# Side-chain swaps in a minibinder against a phage integrase domain

The target is the N-terminal SAM-like domain of a bacterial phage integrase.

Target sequence: MQDDVYDKASEEIRTANALVLDEFGRWLEESKLSENTISNHVSNIDFYINEFLLYEELTTPEEGMFKVGGFLGFWFIKKAMWASAASLKSCAASLKKFYTFMADKGRVDKEDLRLMKREIKADMPEWLATLARYDDPDTDLDDVWVY

Starting binder: SEKEFILKRFSRVLPRYPIEELLDILRINVRYQIYNVKNGQPLAKLLTGIEILKEMVEMLEKKIREEGDEEGLERLEEIRREYKYYVAKVRALQ

This is the structural model for those sequences.
Amino acid sequence: MQDDVYDKASEEIRTANALVLDEFGRWLEESKLSENTISNHVSNIDFYINEFLLYEELTTPEEGMFKVGGFLGFWFIKKAMWASAASLKSCAASLKKFYTFMADKGRVDKEDLRLMKREIKADMPEWLATLARYDDPDTDLDDVWVY
Amino acid sequence: SEKEFILKRFSRVLPRYPIEELLDILRINVRYQIYNVKNGQPLAKLLTGIEILKEMVEMLEKKIREEGDEEGLERLEEIRREYKYYVAKVRALQ
Repeated sequence: MQDDVYDKASEEIRTANALVLDEFGRWLEESKLSENTISNHVSNIDFYINEFLLYEELTTPEEGMFKVGGFLGFWFIKKAMWASAASLKSCAASLKKFYTFMADKGRVDKEDLRLMKREIKADMPEWLATLARYDDPDTDLDDVWVY
Repeated sequence: SEKEFILKRFSRVLPRYPIEELLDILRINVRYQIYNVKNGQPLAKLLTGIEILKEMVEMLEKKIREEGDEEGLERLEEIRREYKYYVAKVRALQ
């Protein structure tokens, strides 16, 4: 019975997320991006809002703007066995475009968007260093995240 | 290679993480490959994904059986069904 309430809430968020992704894709088409680039952005955001944001909690894309650092600096590095410097940077670029789209539609605050972009810029060197430590066979896994 | 990179990383975490976390990691990586089909990735990459996921499943199954985790085995079988779905999608592209 409680599982039915949770499942219904999750289904409602996933349905809304599908509409947001379609809108985001159309918004990207208004720029001069290639179809492959658009597809990659949409795929990265699909993964973020549906796999990461719904991993343990039912988090909306709007709320998800505040979880970008935890994703790029911890969850993606730890959970995505395919993660690389290139894919980490690609996800960061997609998140910046997605939340710019969300701010343009009035769904997130523009000042919060500015702060999110500043966090990504400031912390990207440490996130890349964390990934490098995770991939270094001589580094103890307990030392990968150094706070 | 991508295969060597991923399997080396998974092998490193396999003895250090609890089965529940390893199951989450495996499921996430299966869903990543399903997204790669959706995104039209090259067939060679998708075929390599079959090999990667097969070895990850086998490695985790061995750990689950050694620890006698019956619930973990049931959850692994759910993930194996998703893996088989992925294999079927890739074979349809051949």

All structures and outcomes here come from computed predictions, and no affinity has been measured.

## Helix 1 and the target's acidic stretch

The first swap, R16E, replaces a binder arginine that forms salt bridges with target Asp140 and Asp142 and rests against Leu141. Carrying R16E, the binder is probably no different in strength from the parent, the best design so far. Glu16 keeps only the Leu141 contact, so these salt bridges appear dispensable.

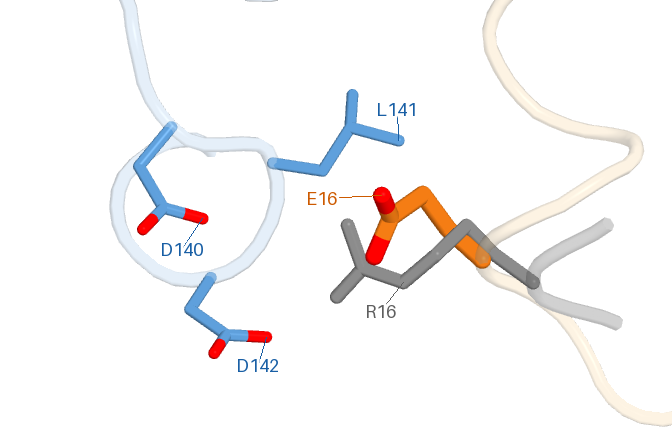
R16E beside target Asp140, Leu141 and Asp142, with the old side chain gray, the new one orange and target residues blue. Throughout, dashed lines are the polar contacts of just the one model drawn; the text counts only contacts that most of the models share.

R9A truncates binder Arg9, which hydrogen-bonds to the target backbone at Ala80, Met81 and Ala83, lies against Met81 and Tyr134, and pairs with Asp135. The mutant is predicted to be affinity-lowering. Ala9 only grazes Met81, suggesting that arginine's reach and polar tip are needed to span these two target segments.

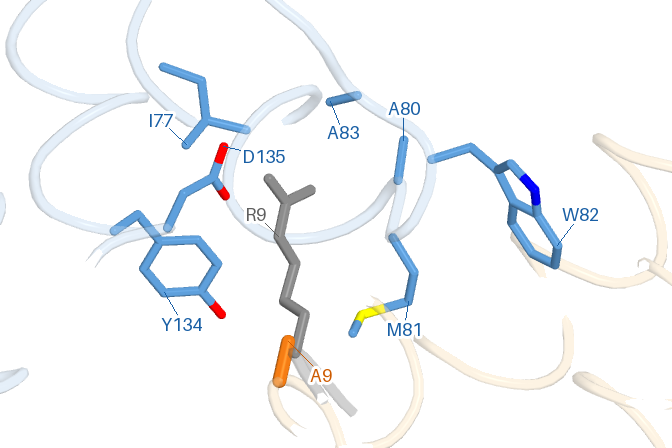
R9A with target Ala80, Met81, Ala83, Tyr134 and Asp135.

## The two helices and their polar contacts

D24Y replaces an aspartate on binder helix 2 that touches and hydrogen-bonds to target Tyr55. If we introduce it, we expect steady binding. Tyr24 meets target Tyr55 and Trp75, perhaps offsetting the lost bond with aromatic contact.

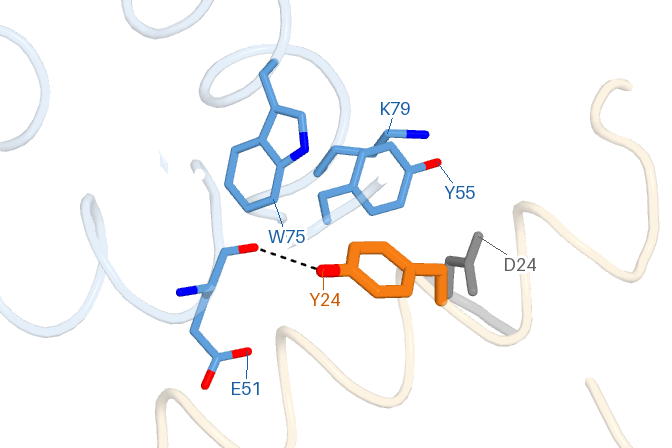
D24Y with target Tyr55, Trp75 and Lys79.

R12K alters a helix 1 arginine that touches target Leu141 and hydrogen-bonds to the backbone of Tyr134, Asp136 and Thr139. In the model, it renders the binder neither more nor less potent. Lys12 retains all but the Thr139 bond, making it a close substitute.

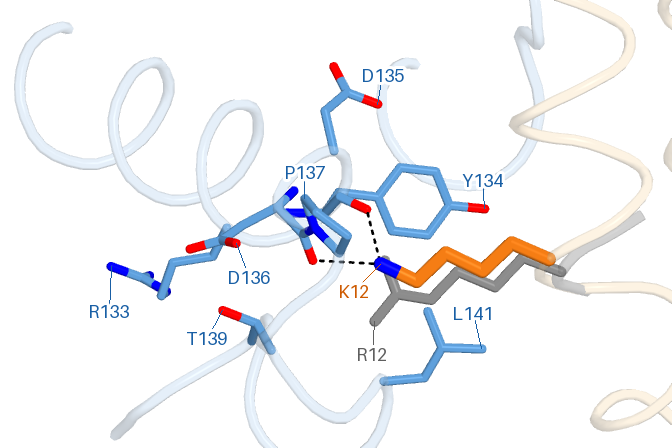
R12K with target Tyr134, Asp136, Thr139 and Leu141.

The next mutant combines E21Q, N29V and Y35R on helix 2. In the parent, Glu21 pairs with target Lys78 and Lys79, Asn29 bonds to the Lys79 and Met81 backbone while touching Met81 and Trp82, and Tyr35 lies against Asp46 and Phe47. Carrying all three, the binder is probably as strong as the parent. Gln21 hardly reaches the lysines and Val29 keeps only nonpolar contacts, but Arg35 forms salt bridges with target Asp46 and Glu51. Gains and losses may cancel.

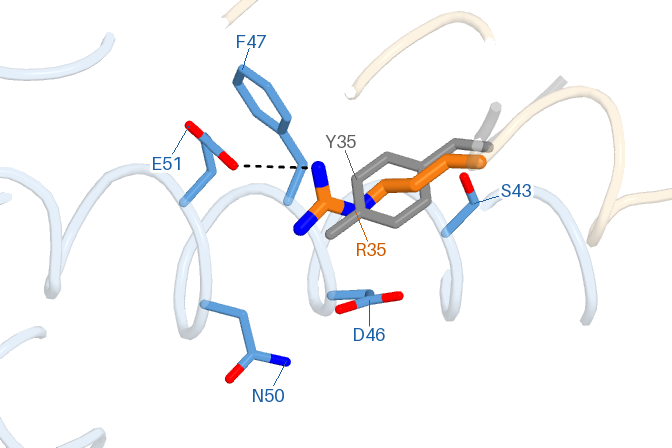
Y35R with target Asp46, Phe47 and Glu51.

R9S, I25V and R31P together alter Arg9 and two helix 2 residues: Ile25, which contacts target Lys79 and Met81, and Arg31, which pairs with target Glu51. The mutant is predicted to be strongly affinity-lowering. No reliable bound arrangement emerges. Losing Arg9 and placing proline within a helix are both plausible causes.

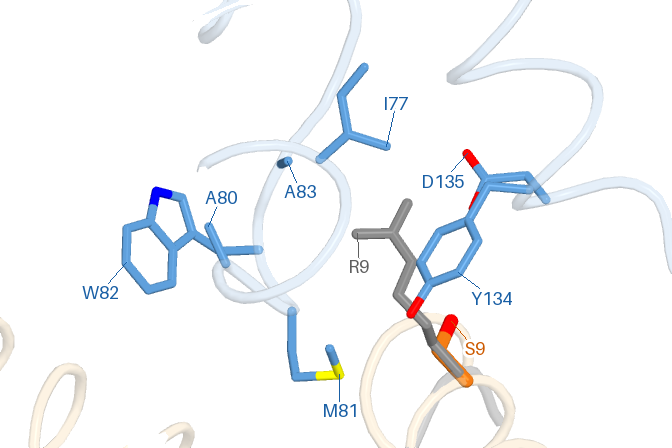
R9S laid onto the parent's pose, with target Met81, Tyr134 and Asp135.

K38H replaces a helix 2 lysine that forms a salt bridge with target Asp46. With this swap, we expect binding to hold. His38 makes no lasting target contact, which implies that the bridge contributes little.

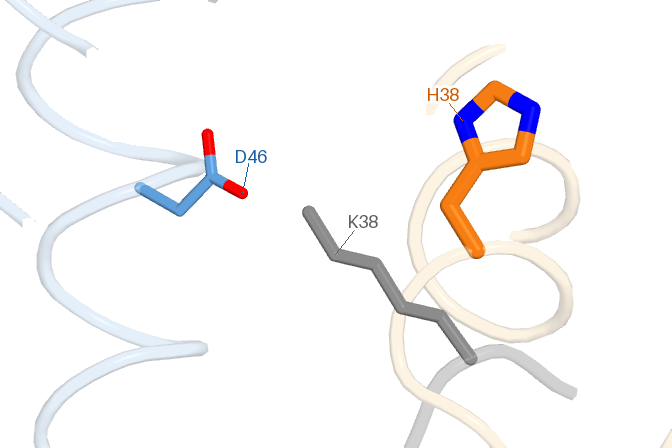
K38H with target Asp46.

R9F, E21K and D24R change the binder residues facing target Asp135, the Lys78–Lys79 pair and Tyr55, respectively. Together they render the binder far less potent in the prediction. The complex cannot be placed with confidence. Phenylalanine lacks arginine's hydrogen-bond donors, and the new positive charges may repel the target lysines, but these effects cannot be separated.

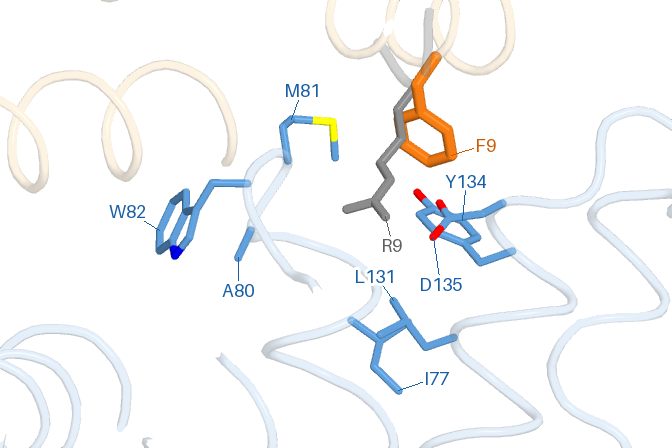
R9F laid onto the parent's pose, with target Met81, Tyr134 and Asp135.

## The surfaces around target Trp82 and Tyr134

Y32F removes the hydroxyl from a helix 2 tyrosine lying against target Trp82. Carrying Y32F, the binder probably matches the parent. Phe32 touches target Phe47 as well as Trp82, and the hydroxyl seems unnecessary.

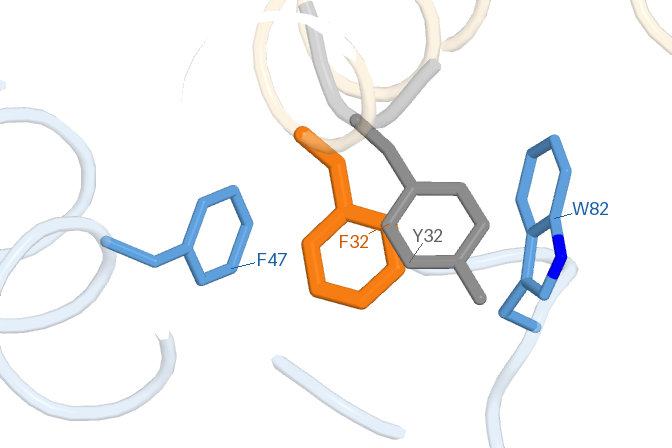
Y32F with target Phe47 and Trp82.

R12L, Y32E and N39L replace binder Arg12, with its bonds to the target backbone, Tyr32, beside target Trp82, and Asn39, which hydrogen-bonds to target Ser43. The combination is predicted to be affinity-preserving. Leu12 contacts target Asp135 and Pro137, Leu39 rests on Ser43, and Glu32 touches Phe47 and Trp82 despite the nearby like charge of Asp46. All three positions seem permissive.

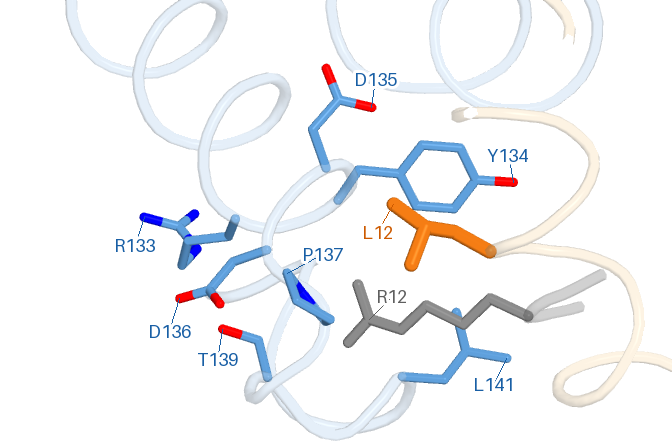
R12L with target Tyr134, Asp135 and Pro137.

R9M puts a long, uncharged side chain in place of the binder arginine linking target Met81 and Asp135. If we introduce it, we expect looser binding. Met9 reaches target Tyr134 and Asp135 but forms neither the backbone bonds nor the salt bridge, so length alone appears insufficient.

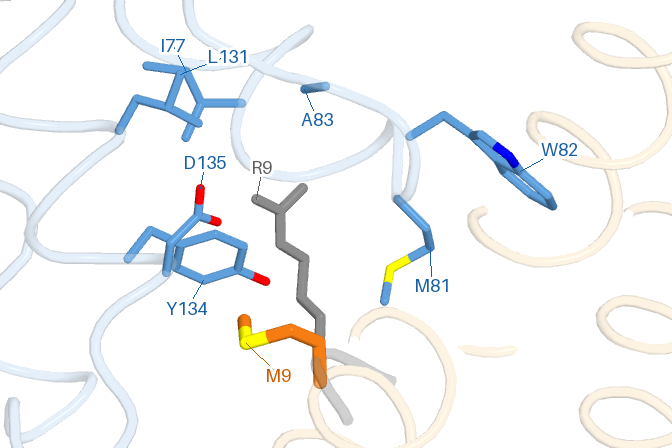
R9M with target Met81, Tyr134 and Asp135.

R9V replaces the same arginine with a short, branched side chain. It renders the binder much less potent in the model. Val9 now meets target Leu141 and Trp145, indicating a shifted pose. Loss of the polar network probably contributes, though the contacts do not explain why valine fares worse than alanine.

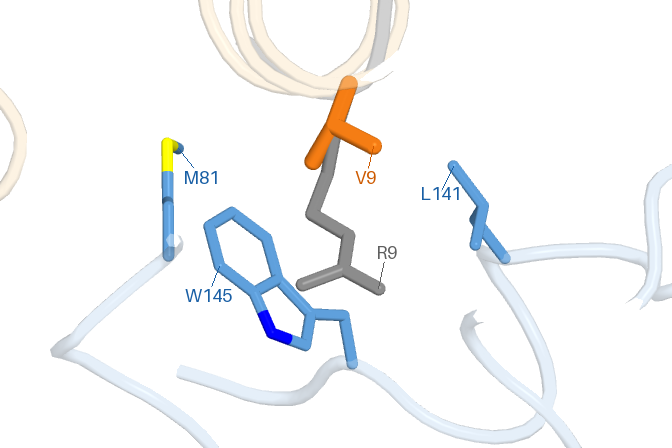
R9V with target Met81, Leu141 and Trp145, the old binder laid onto the new pose.

E21D shortens the binder glutamate paired with target Lys78 and Lys79. Carrying it, the binder is probably on a par with the parent. Asp21 keeps the Lys78 salt bridge, and the Lys79 bridge seems expendable here.

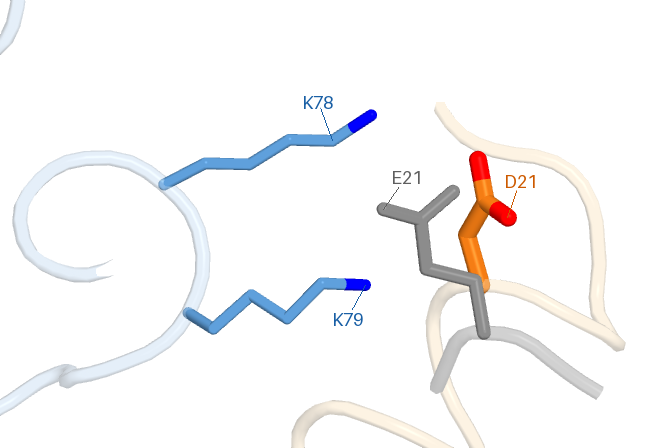
E21D with target Lys78 and Lys79.

I6V trims a methyl group from a helix 1 isoleucine that contacts target Met81 and Trp82. The mutant is predicted to be affinity-enhancing and becomes the parent. Val6 keeps both contacts, while binder Glu2 gains a hydrogen bond to target Trp82 and binder Phe5 reaches target Ala83. The smaller side chain may let the start of the helix settle closer.

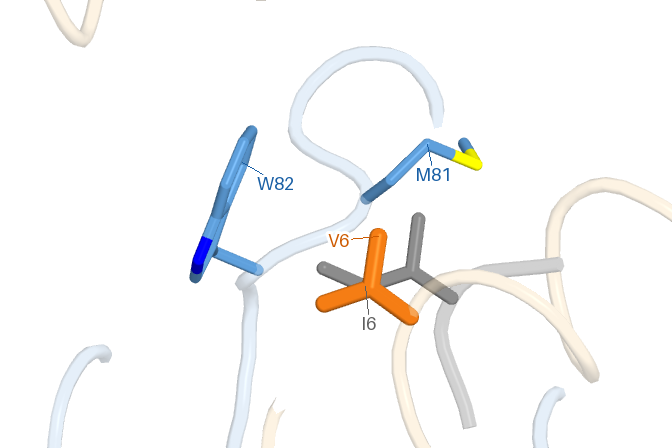
I6V with target Met81 and Trp82.

## Charged sites and the ends of the helices

R9E, R16K and I25E, made on the I6V parent, alter the binder residues that meet target Asp135, the Asp140–Asp142 pair, and Lys79 and Met81, respectively. With these swaps, we expect much looser binding. Glu9 loses the backbone bonds and faces the like charge of Asp135, Lys16 keeps the Asp140 bridge, and Glu25 loses Met81. Earlier mutants point toward R9E, although I25E may contribute.

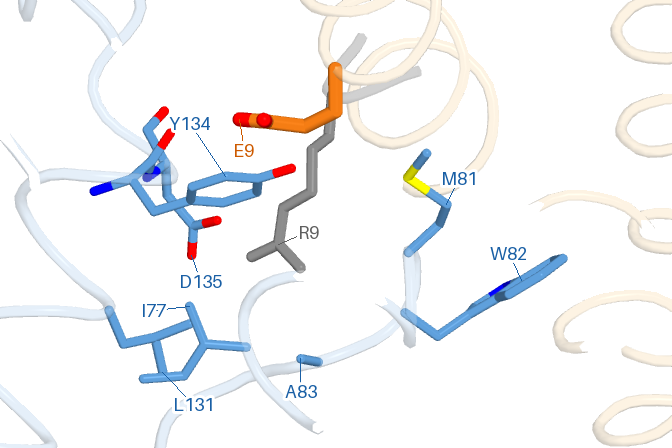
R9E with target Met81, Tyr134 and Asp135.

D24Q neutralizes binder Asp24, which in this parent both bonds to target Tyr55 and pairs with Lys79. The swap renders the binder less potent in the prediction. Gln24 still touches Tyr55 but hydrogen-bonds only to Lys79, and binder Glu2 loses target Trp82. The lost salt bridge may matter, since D24Y is tolerated in a parent that lacks it.

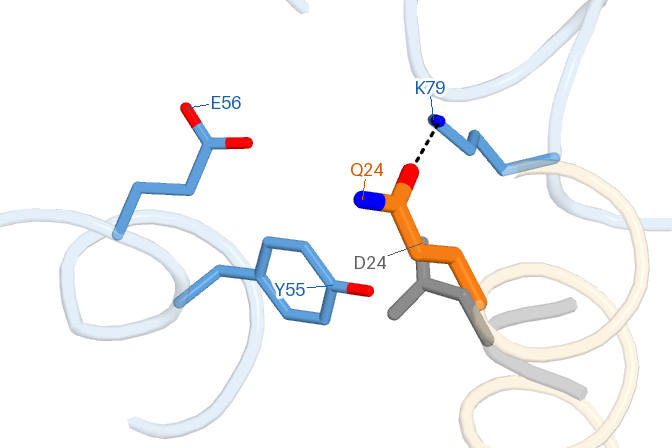
D24Q with target Tyr55, Glu56 and Lys79.

R12F puts an aromatic ring where binder Arg12 bonds to the target backbone at Tyr134, Asp136 and Thr139. Carrying R12F, the binder is probably unchanged in strength. Phe12 leans on target Pro137, as leucine does, again suggesting that those bonds are optional.

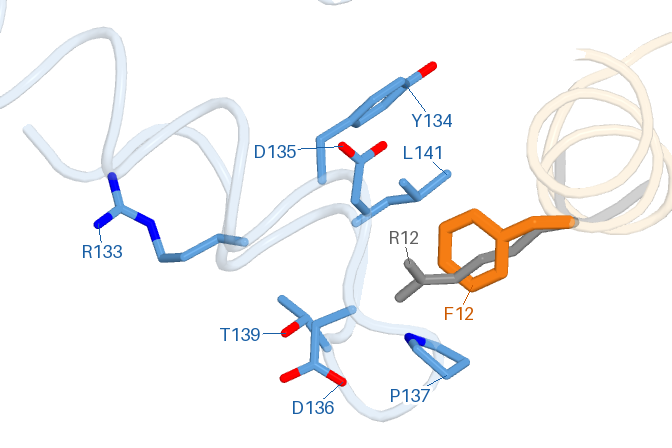
R12F with target Tyr134, Asp136, Pro137 and Thr139.

F5H, Y32H and Q41I replace binder Phe5, which touches target Ala83, Ser84 and Asp135, Tyr32, now against target Phe47 and Trp82, and the loop residue Gln41, which hydrogen-bonds to target Ser39. The mutant is predicted to be affinity-enhancing and is retained. His5 contacts Trp82 and bonds to the Ala83 backbone, His32 keeps both aromatic neighbors, and Ile41 lies across target Ser39, Asn40 and Ser43. The new backbone bond and broader loop contact could both help, but no swap is tested alone.

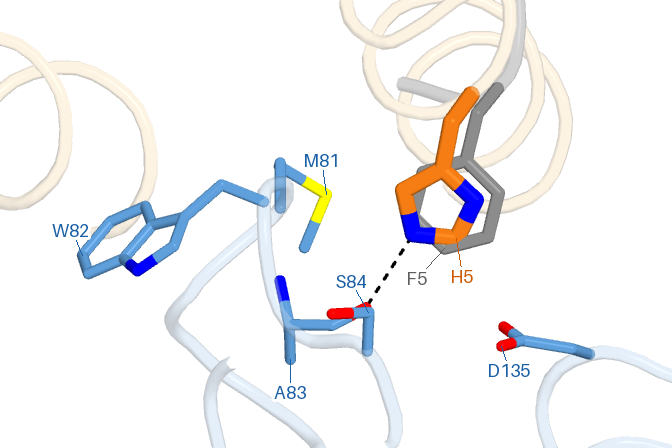
F5H with target Trp82, Ala83, Ser84 and Asp135.

## The interface as a whole

The best design carries F5H, I6V, Y32H and Q41I. Its interface is modelled confidently, and it is predicted to bind far better than the starting design.

Final binder: SEKEHVLKRFSRVLPRYPIEELLDILRINVRHQIYNVKNGIPLAKLLTGIEILKEMVEMLEKKIREEGDEEGLERLEEIRREYKYYVAKVRALQ

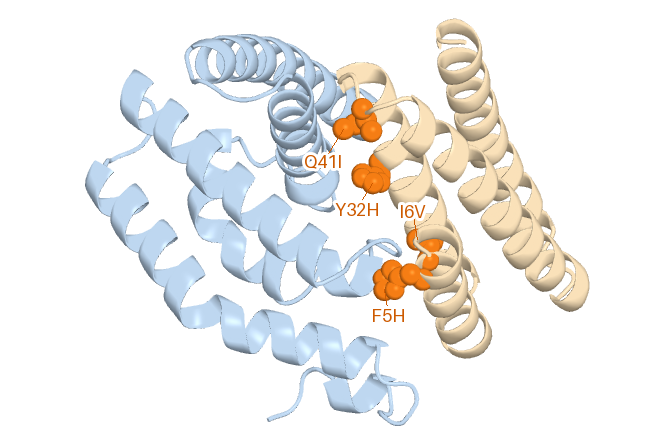
The final complex, with the target pale blue, the binder pale orange and side chains that differ from the start as orange spheres.

Above all, the predictions favor arginine at binder position 9, where it bonds to the target backbone around Met81 and pairs with Asp135. Every mutant lacking it fares worse. Around target Met81 and Trp82, they favor valine over isoleucine at binder position 6, within a nonpolar surface that includes binder Phe10 and Ile25. Binder His5, His32 and Ile41 are favored as a set, and Asp24 is worth keeping beside target Tyr55 and Lys79.

Binder positions 12, 16, 21, 32 and 38 accept varied side chains, so not every modelled salt bridge or hydrogen bond is needed. The predictions disfavor any tested replacement of Arg9, and glutamine at position 24. Proline in helix 2, an acid at position 25 and positive charges near target Lys78 and Lys79 are also suspect, although each appears only alongside an Arg9 swap.